Student: The target is a Hypervirulence associated protein TUDOR domain-containing protein from Pirellulales, possibly just one domain of it: MSNKYREGQQVKWKWGAGYGHGEVKSRFDRKVTRRIDGQEVTRDGSKENPAYYVTVEDANNVLKLGSELESDA

The starting design is a 75-residue minibinder: QHQTQQERLQKILDDLAYTAANNLGLFSEDDDFSPVIEEEDEEISDRMRASMSEEERREVARAWLAERRARRAAA

Co-folded model of the target and the binder:
Amino acid sequence: MSNKYREGQQVKWKWGAGYGHGEVKSRFDRKVTRRIDGQEVTRDGSKENPAYYVTVEDANNVLKLGSELESDA
Amino acid sequence: QHQTQQERLQKILDDLAYTAANNLGLFSEDDDFSPVIEEEDEEISDRMRASMSEEERREVARAWLAERRARRAAA
């Protein structure tokens, strides 16, 4: 269950010396690709470890697997 | 960046339908559709999808999936 998040949920991920923070926008139980900052970014989501497109305030959005995220509530 | 306005609109609509299908749990294990969209255009796709009712999202997603599955079956 810790790898599963809902739309609108606040999440964080390890980034540099701290954490990036954002809000879950979409969940994909399948391979998903987005072009972010001019690069195609792919995550191989599955029902066991979904891929999430996460909105980041004042920065590019990110694609992360559930295993790469933590709840930020 | 090199796409026409029609191609851009189609990618936005594909992303909208794909995202709706995903959120509504309409994909099967055999579906491997993964349209690519620019970050800026994904924002448009999201706003359009957010303005739709759940039933409208479901209708668009089902129509899109039926078409994609038909193309797969014909190939």
């Amino acid at each position: 269950m810790s790898n599963k998040y809902r739309e609108g949920q606040q999440v964080k991920w390890k980034w540099g010396a701290g954490y990036g923070h954002g809000e879950v926008k979409s969940r994909f139980d399948r391979k998903v690709t987005r072009r972010i900052d001019g690069q195609e970014v792919t995550r191989d989501g599955s029902k066991e470890n979904p891929a999430y497109y996460v909105t980041v305030e004042d920065a590019n959005n990110v694609l992360k697997l559930g295993s790469e995220l933590e709840s930020d509530a | 960046q090199h796409q026409t306005q029609q191609e851009r609109l189609q990618k936005i609509l594909d992303d909208l339908a794909y995202t709706a299908a995903n959120n509504l749990g309409l994909f099967s294990e055999d579906d491997d559709f993964s349209p690519v969209i620019e970050e800026e255009d994904e924002e448009i796709s999201d706003r359009m999808r957010a303005s739709m009712s759940e039933e409208e999202r479901r209708e668009v997603a089902r129509a899109w999936l039926a078409e994609r599955r038909a193309r797969r079956a014909a190939a």

How does it sit on the target?

Tutor: It has no reliable placement. Every structure and binding effect here comes from computation, not from experiment. Each variant is compared with the template, the best design so far.

Student: What is the expected effect of F27L with E29D?

Tutor: Essentially no change in predicted binding. With both loop mutations the binder still lacks a settled position, so the template stays.

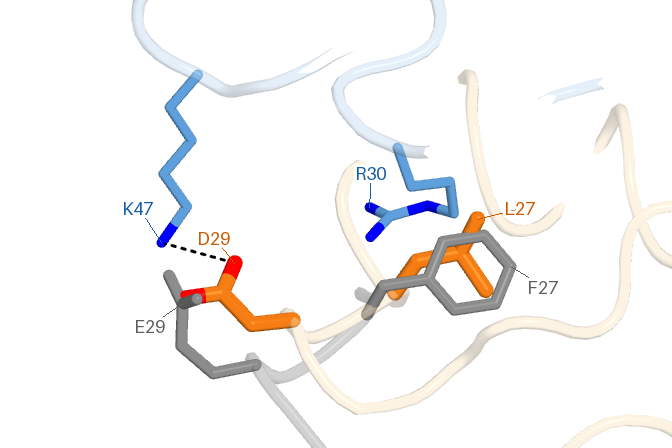
F27L and E29D near target R30 and K47, with old side chains gray, new ones orange and target residues blue. Each close-up shows one of several predicted models, with close polar atoms joined by dashes; the text counts only contacts that most of the models share.

Student: Does E42Y make a stronger binder or a weaker one?

Tutor: A stronger one, as predicted, and it becomes the template. The binder now has a defined position, with Y42 in helix 2 resting against target K25 and Y53. An aromatic ring probably covers that surface better than a charged glutamate can.

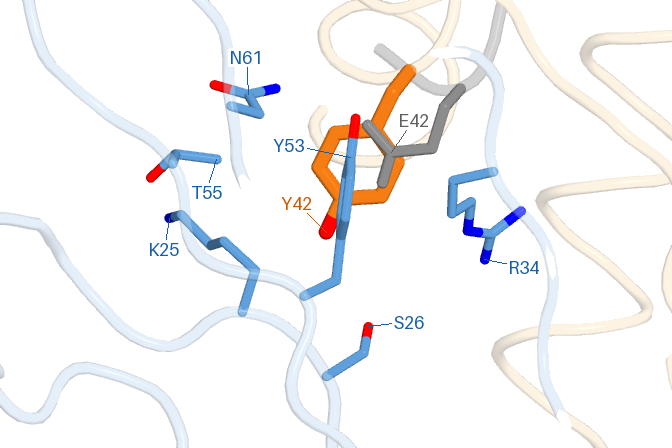
E42Y with target K25, R34 and Y53.

Student: True or false: P35Q with Y42F costs binding.

Tutor: True, the predicted loss is large, and the placement becomes uncertain. Loop residue P35 only grazes target T33 and R34, but may stiffen the loop, while Y42F removes a hydroxyl. Either could matter.

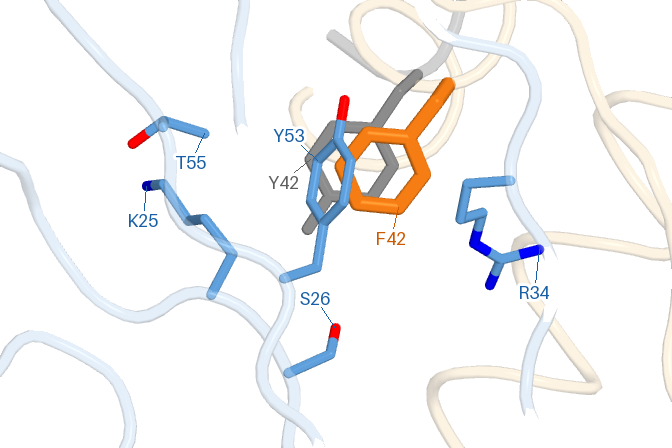
Y42F with target K25, R34 and Y53.

Student: What should I expect from D15A with Y42E?

Tutor: Much weaker predicted binding, with no dependable pose. D15A removes a salt bridge from helix 1 to target R34, and Y42E undoes the earlier gain, so the bridge's own worth is unclear.

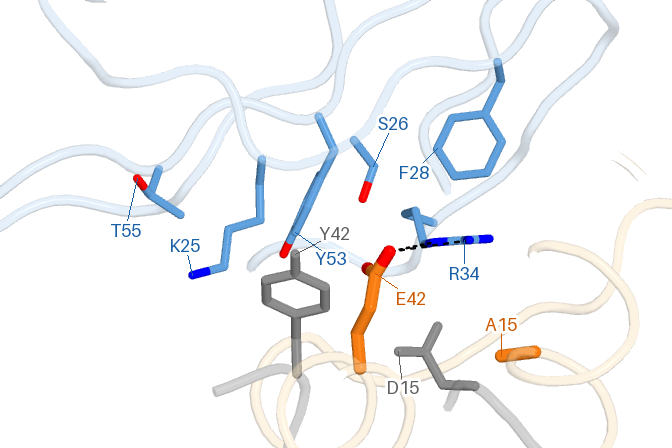
Y42E and D15A with target K25, F28, R34 and Y53.

Student: Is Y18L with S34I stronger or weaker?

Tutor: Weaker in the prediction, and its position is unresolved. In the template, Y18 of helix 1 lies against target F28 and hydrogen-bonds to R30, while the loop's S34 bonds to target T33's backbone. Neither new side chain can hydrogen-bond, which may explain the loss.

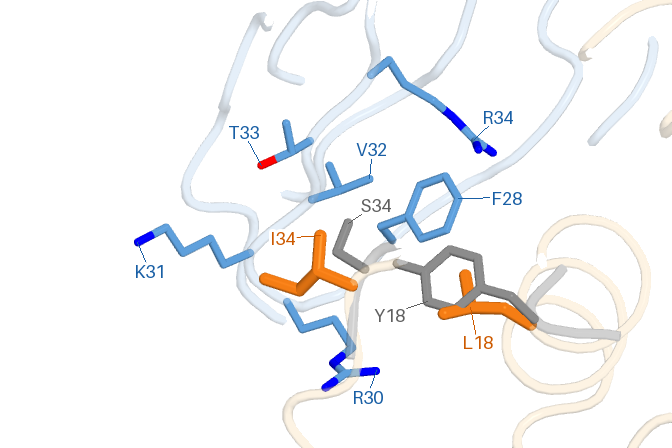
S34I and Y18L with target F28, R30 and T33.

Student: Would Y18W with E39L cost binding?

Tutor: Yes, a great deal of modelled binding, along with a clear pose. E39 in helix 2 touches target I36 and N60 and hydrogen-bonds to the backbones of D37 and N61. Leucine cannot make those bonds, and tryptophan may fit poorly beside target F28.

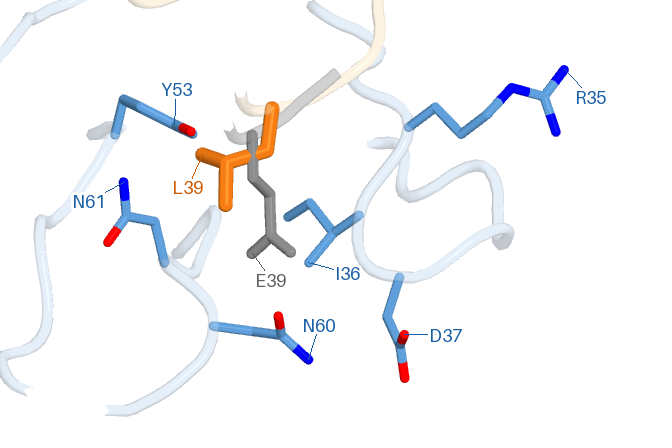
E39L with target I36, D37, N60 and N61.

Student: What effect do S28E and S34T have together?

Tutor: They are expected to enhance binding, and both carry forward. Neither new loop residue holds a lasting target contact, and the bond to target T33 disappears. Binder T19 now meets target F28, and binder N22 trades its bond to R27's backbone for one to D29's while leaning on R30. Binder F33 and I37 lose contacts. The benefit may be indirect, from reseating helix 1.

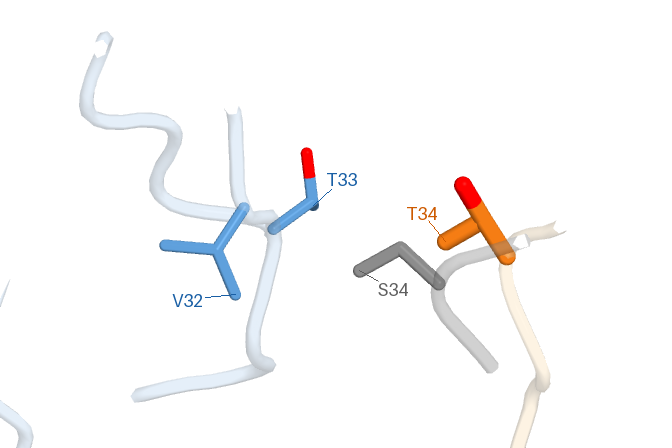
S34T with target V32 and T33.

Student: Stronger or weaker with F27M and R49L?

Tutor: Far weaker by prediction, with no settled placement. The template's F27 rests on target R30, and R49 in helix 2 forms a salt bridge with target E7 and a hydrogen bond to K25's backbone. Leucine offers neither, though both mutations could contribute.

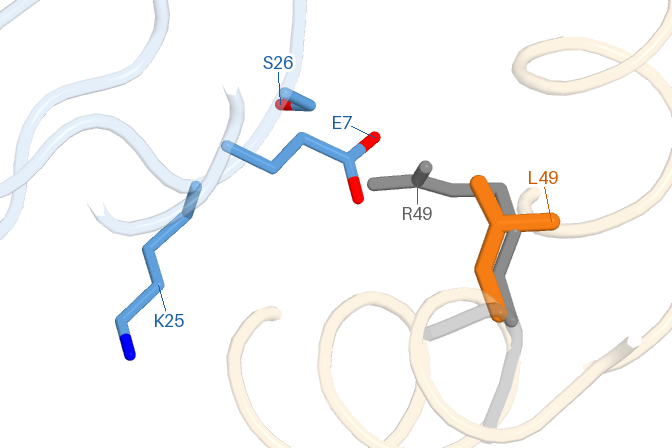
R49L laid onto the earlier design's pose, with target E7, K25 and S26.

Student: True or false: T19P with F27Y costs binding.

Tutor: True, computed binding falls sharply and the pose becomes unreliable. Proline probably disturbs helix 1 where T19 meets target F28, since it lacks the backbone NH that a helix uses. F27Y's share cannot be separated.

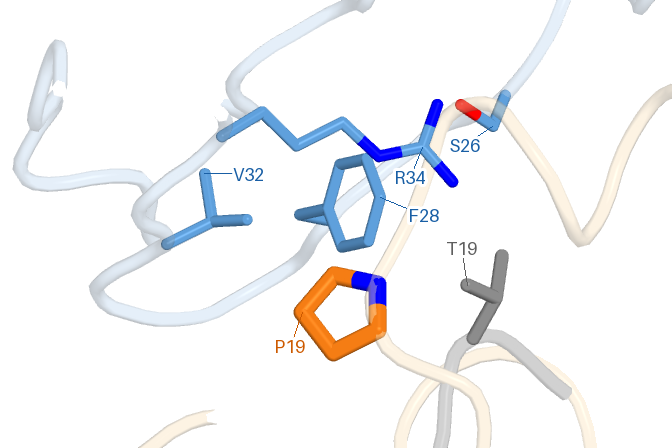
T19P laid onto the earlier design's pose, with target S26, F28 and R34.

Student: How should T19R with N23D affect binding?

Tutor: They are expected to diminish it. R19 exchanges contact with target F28 for a hydrogen bond to S26, but sits near the positive R34, which probably repels it. Binder position 23 loses its backbone hydrogen bond to target R27 and only brushes it.

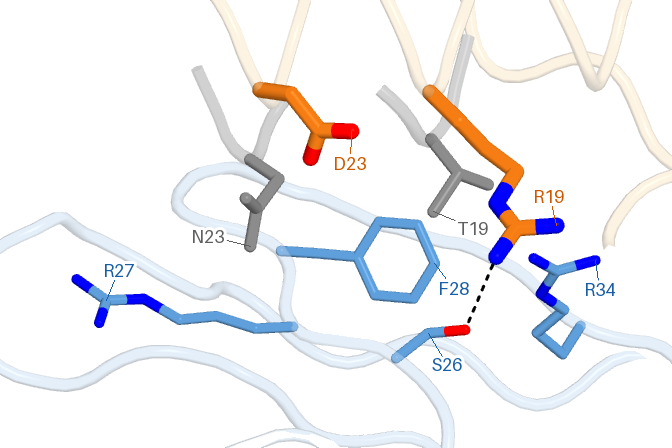
T19R and N23D with target S26, R27, F28 and R34.

Student: Which describes T19L with Y42F, stronger or weaker?

Tutor: Weaker, as modelled. L19 still meets target F28 and F42 still meets Y53, but the tyrosine's hydrogen bond to target R35's backbone is gone, as is binder D15's salt bridge. New contacts from binder N22 and I37 apparently don't compensate. The hydroxyl seems useful, though it isn't tested alone.

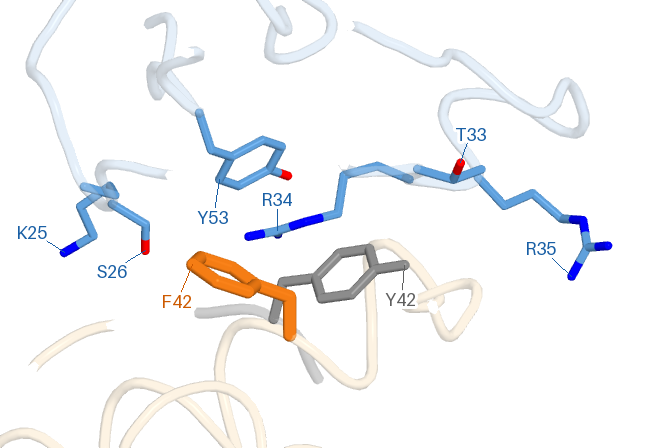
Y42F with target K25, R34, R35 and Y53.

Student: True or false: F27L with P35I costs binding.

Tutor: False, it gains predicted binding and becomes the template. L27 keeps contact with target R30 and adds a hydrogen bond from its own backbone, while I35 just grazes target T33. Binder N22 gains a bond to R30's backbone, although binder Y18, D31 and E39 lose contacts. A better fit around R30 is plausible, but neither mutation earns sole credit.

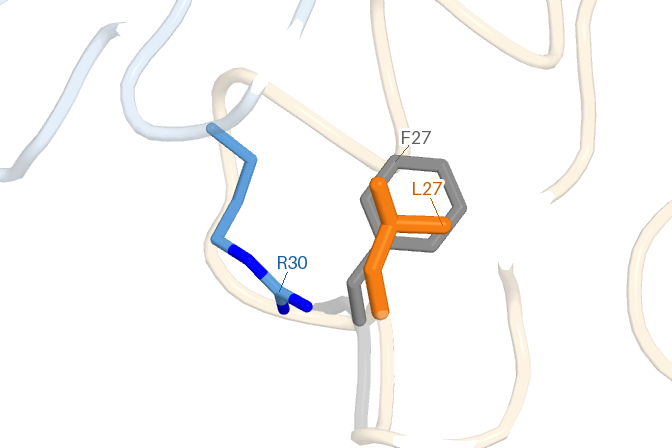
F27L with target R30.

Student: What is expected of N22K with Y42D?

Tutor: Greatly diminished predicted binding, and no trustworthy placement. N22 nestles against target F28 and R30 and bonds to the backbones of D29 and R30, a fit lysine is probably too long for. Aspartate also removes the ring that covers target R34, R35 and Y53.

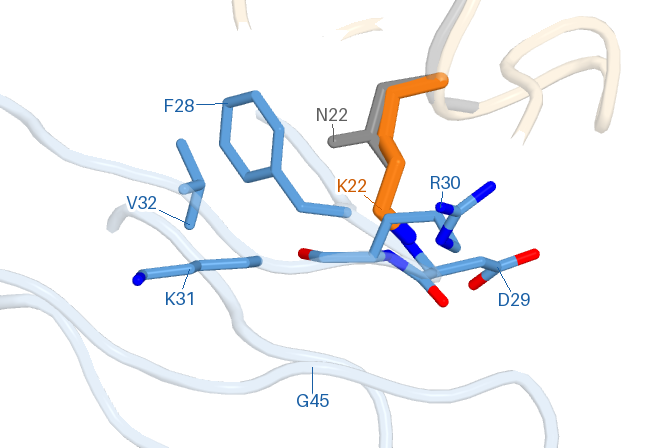
N22K laid onto the earlier design's pose, with target F28, D29 and R30.

Student: Is N22M alone stronger or weaker?

Tutor: Predicted to be weaker. Methionine touches target F28, D29 and R30 but loses asparagine's bonds to their backbone, and binder Y18 loses its bond to target K31. Despite new bonds elsewhere, this suggests position 22 needs hydrogen bonding as well as packing.

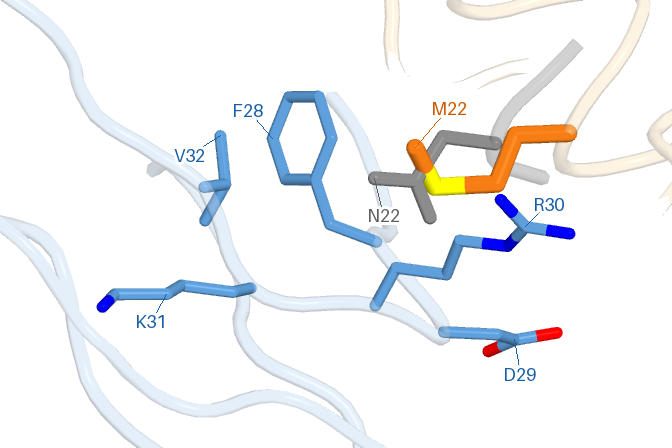
N22M with target F28, D29, R30 and K31.

Student: Would R49M cost binding?

Tutor: Yes, the expected loss is large, and the binder's position becomes uncertain. Methionine is long but neutral, unable to replace the links to target E7 and K25's backbone. Those polar contacts probably anchor helix 2, which also fits the R49L variant.

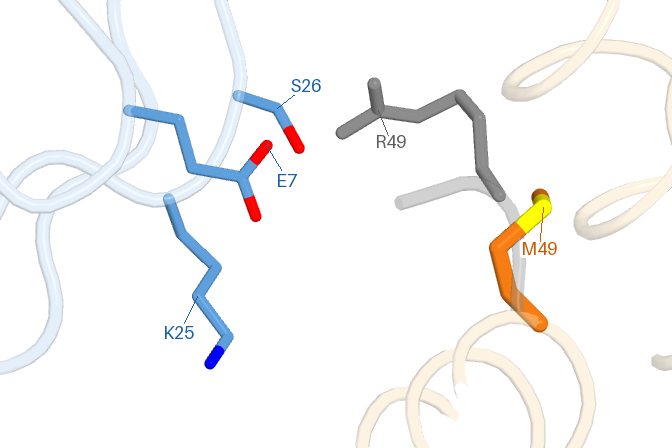
R49M with target E7, K25 and S26.

Student: What is the expected effect of E29A?

Tutor: Predicted binding is about the same, so the template stays. Either side chain only skims target R30, suggesting this loop position contributes little.

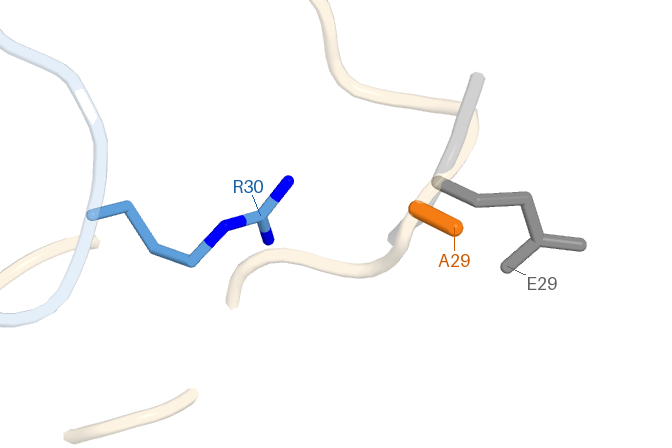
E29A with target R30.

Student: Which design is best overall?

Tutor: The one carrying F27L, S28E, S34T, P35I and E42Y. It has a confidently modelled interface and is predicted to bind far better than the start: QHQTQQERLQKILDDLAYTAANNLGLLEEDDDFTIVIEEEDYEISDRMRASMSEEERREVARAWLAERRARRAAA

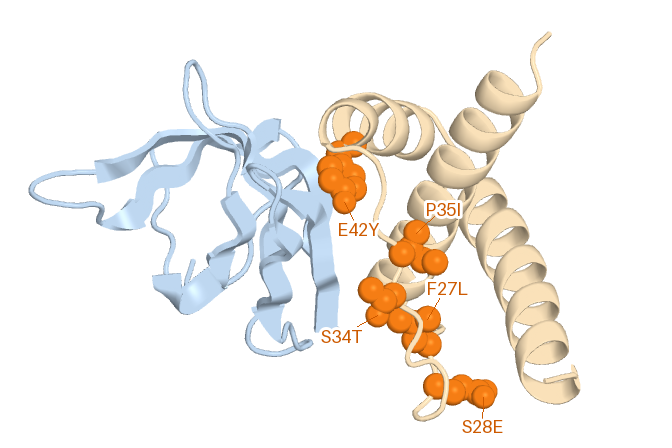
The final complex, with the target pale blue, the binder pale orange and side chains that differ from the start as orange spheres.

Student: What does this target want from a binder?

Tutor: The predictions favor packing combined with hydrogen bonds to the target's backbone between K25 and D37. Single mutations give the clearest support for three binder positions: tyrosine at 42 against target R34, R35 and Y53, arginine at 49 facing target E7, and a short, polar asparagine at 22 reaching the backbone of target D29 and R30.

With less certainty, they favor keeping binder D15 and the untested D46 paired with target R34, T19 against target F28, and L27 against target R30. Binder Y18, N23 and E39 add further bonds to the target's backbone. The loop has room for change, even at positions that hardly touch the target.

The predictions disfavor swapping hydrogen-bonding or salt-bridging anchors for hydrophobic side chains, and placing an acid at 42. Proline or a positive charge at 19 also looks risky, though each appears only alongside another mutation.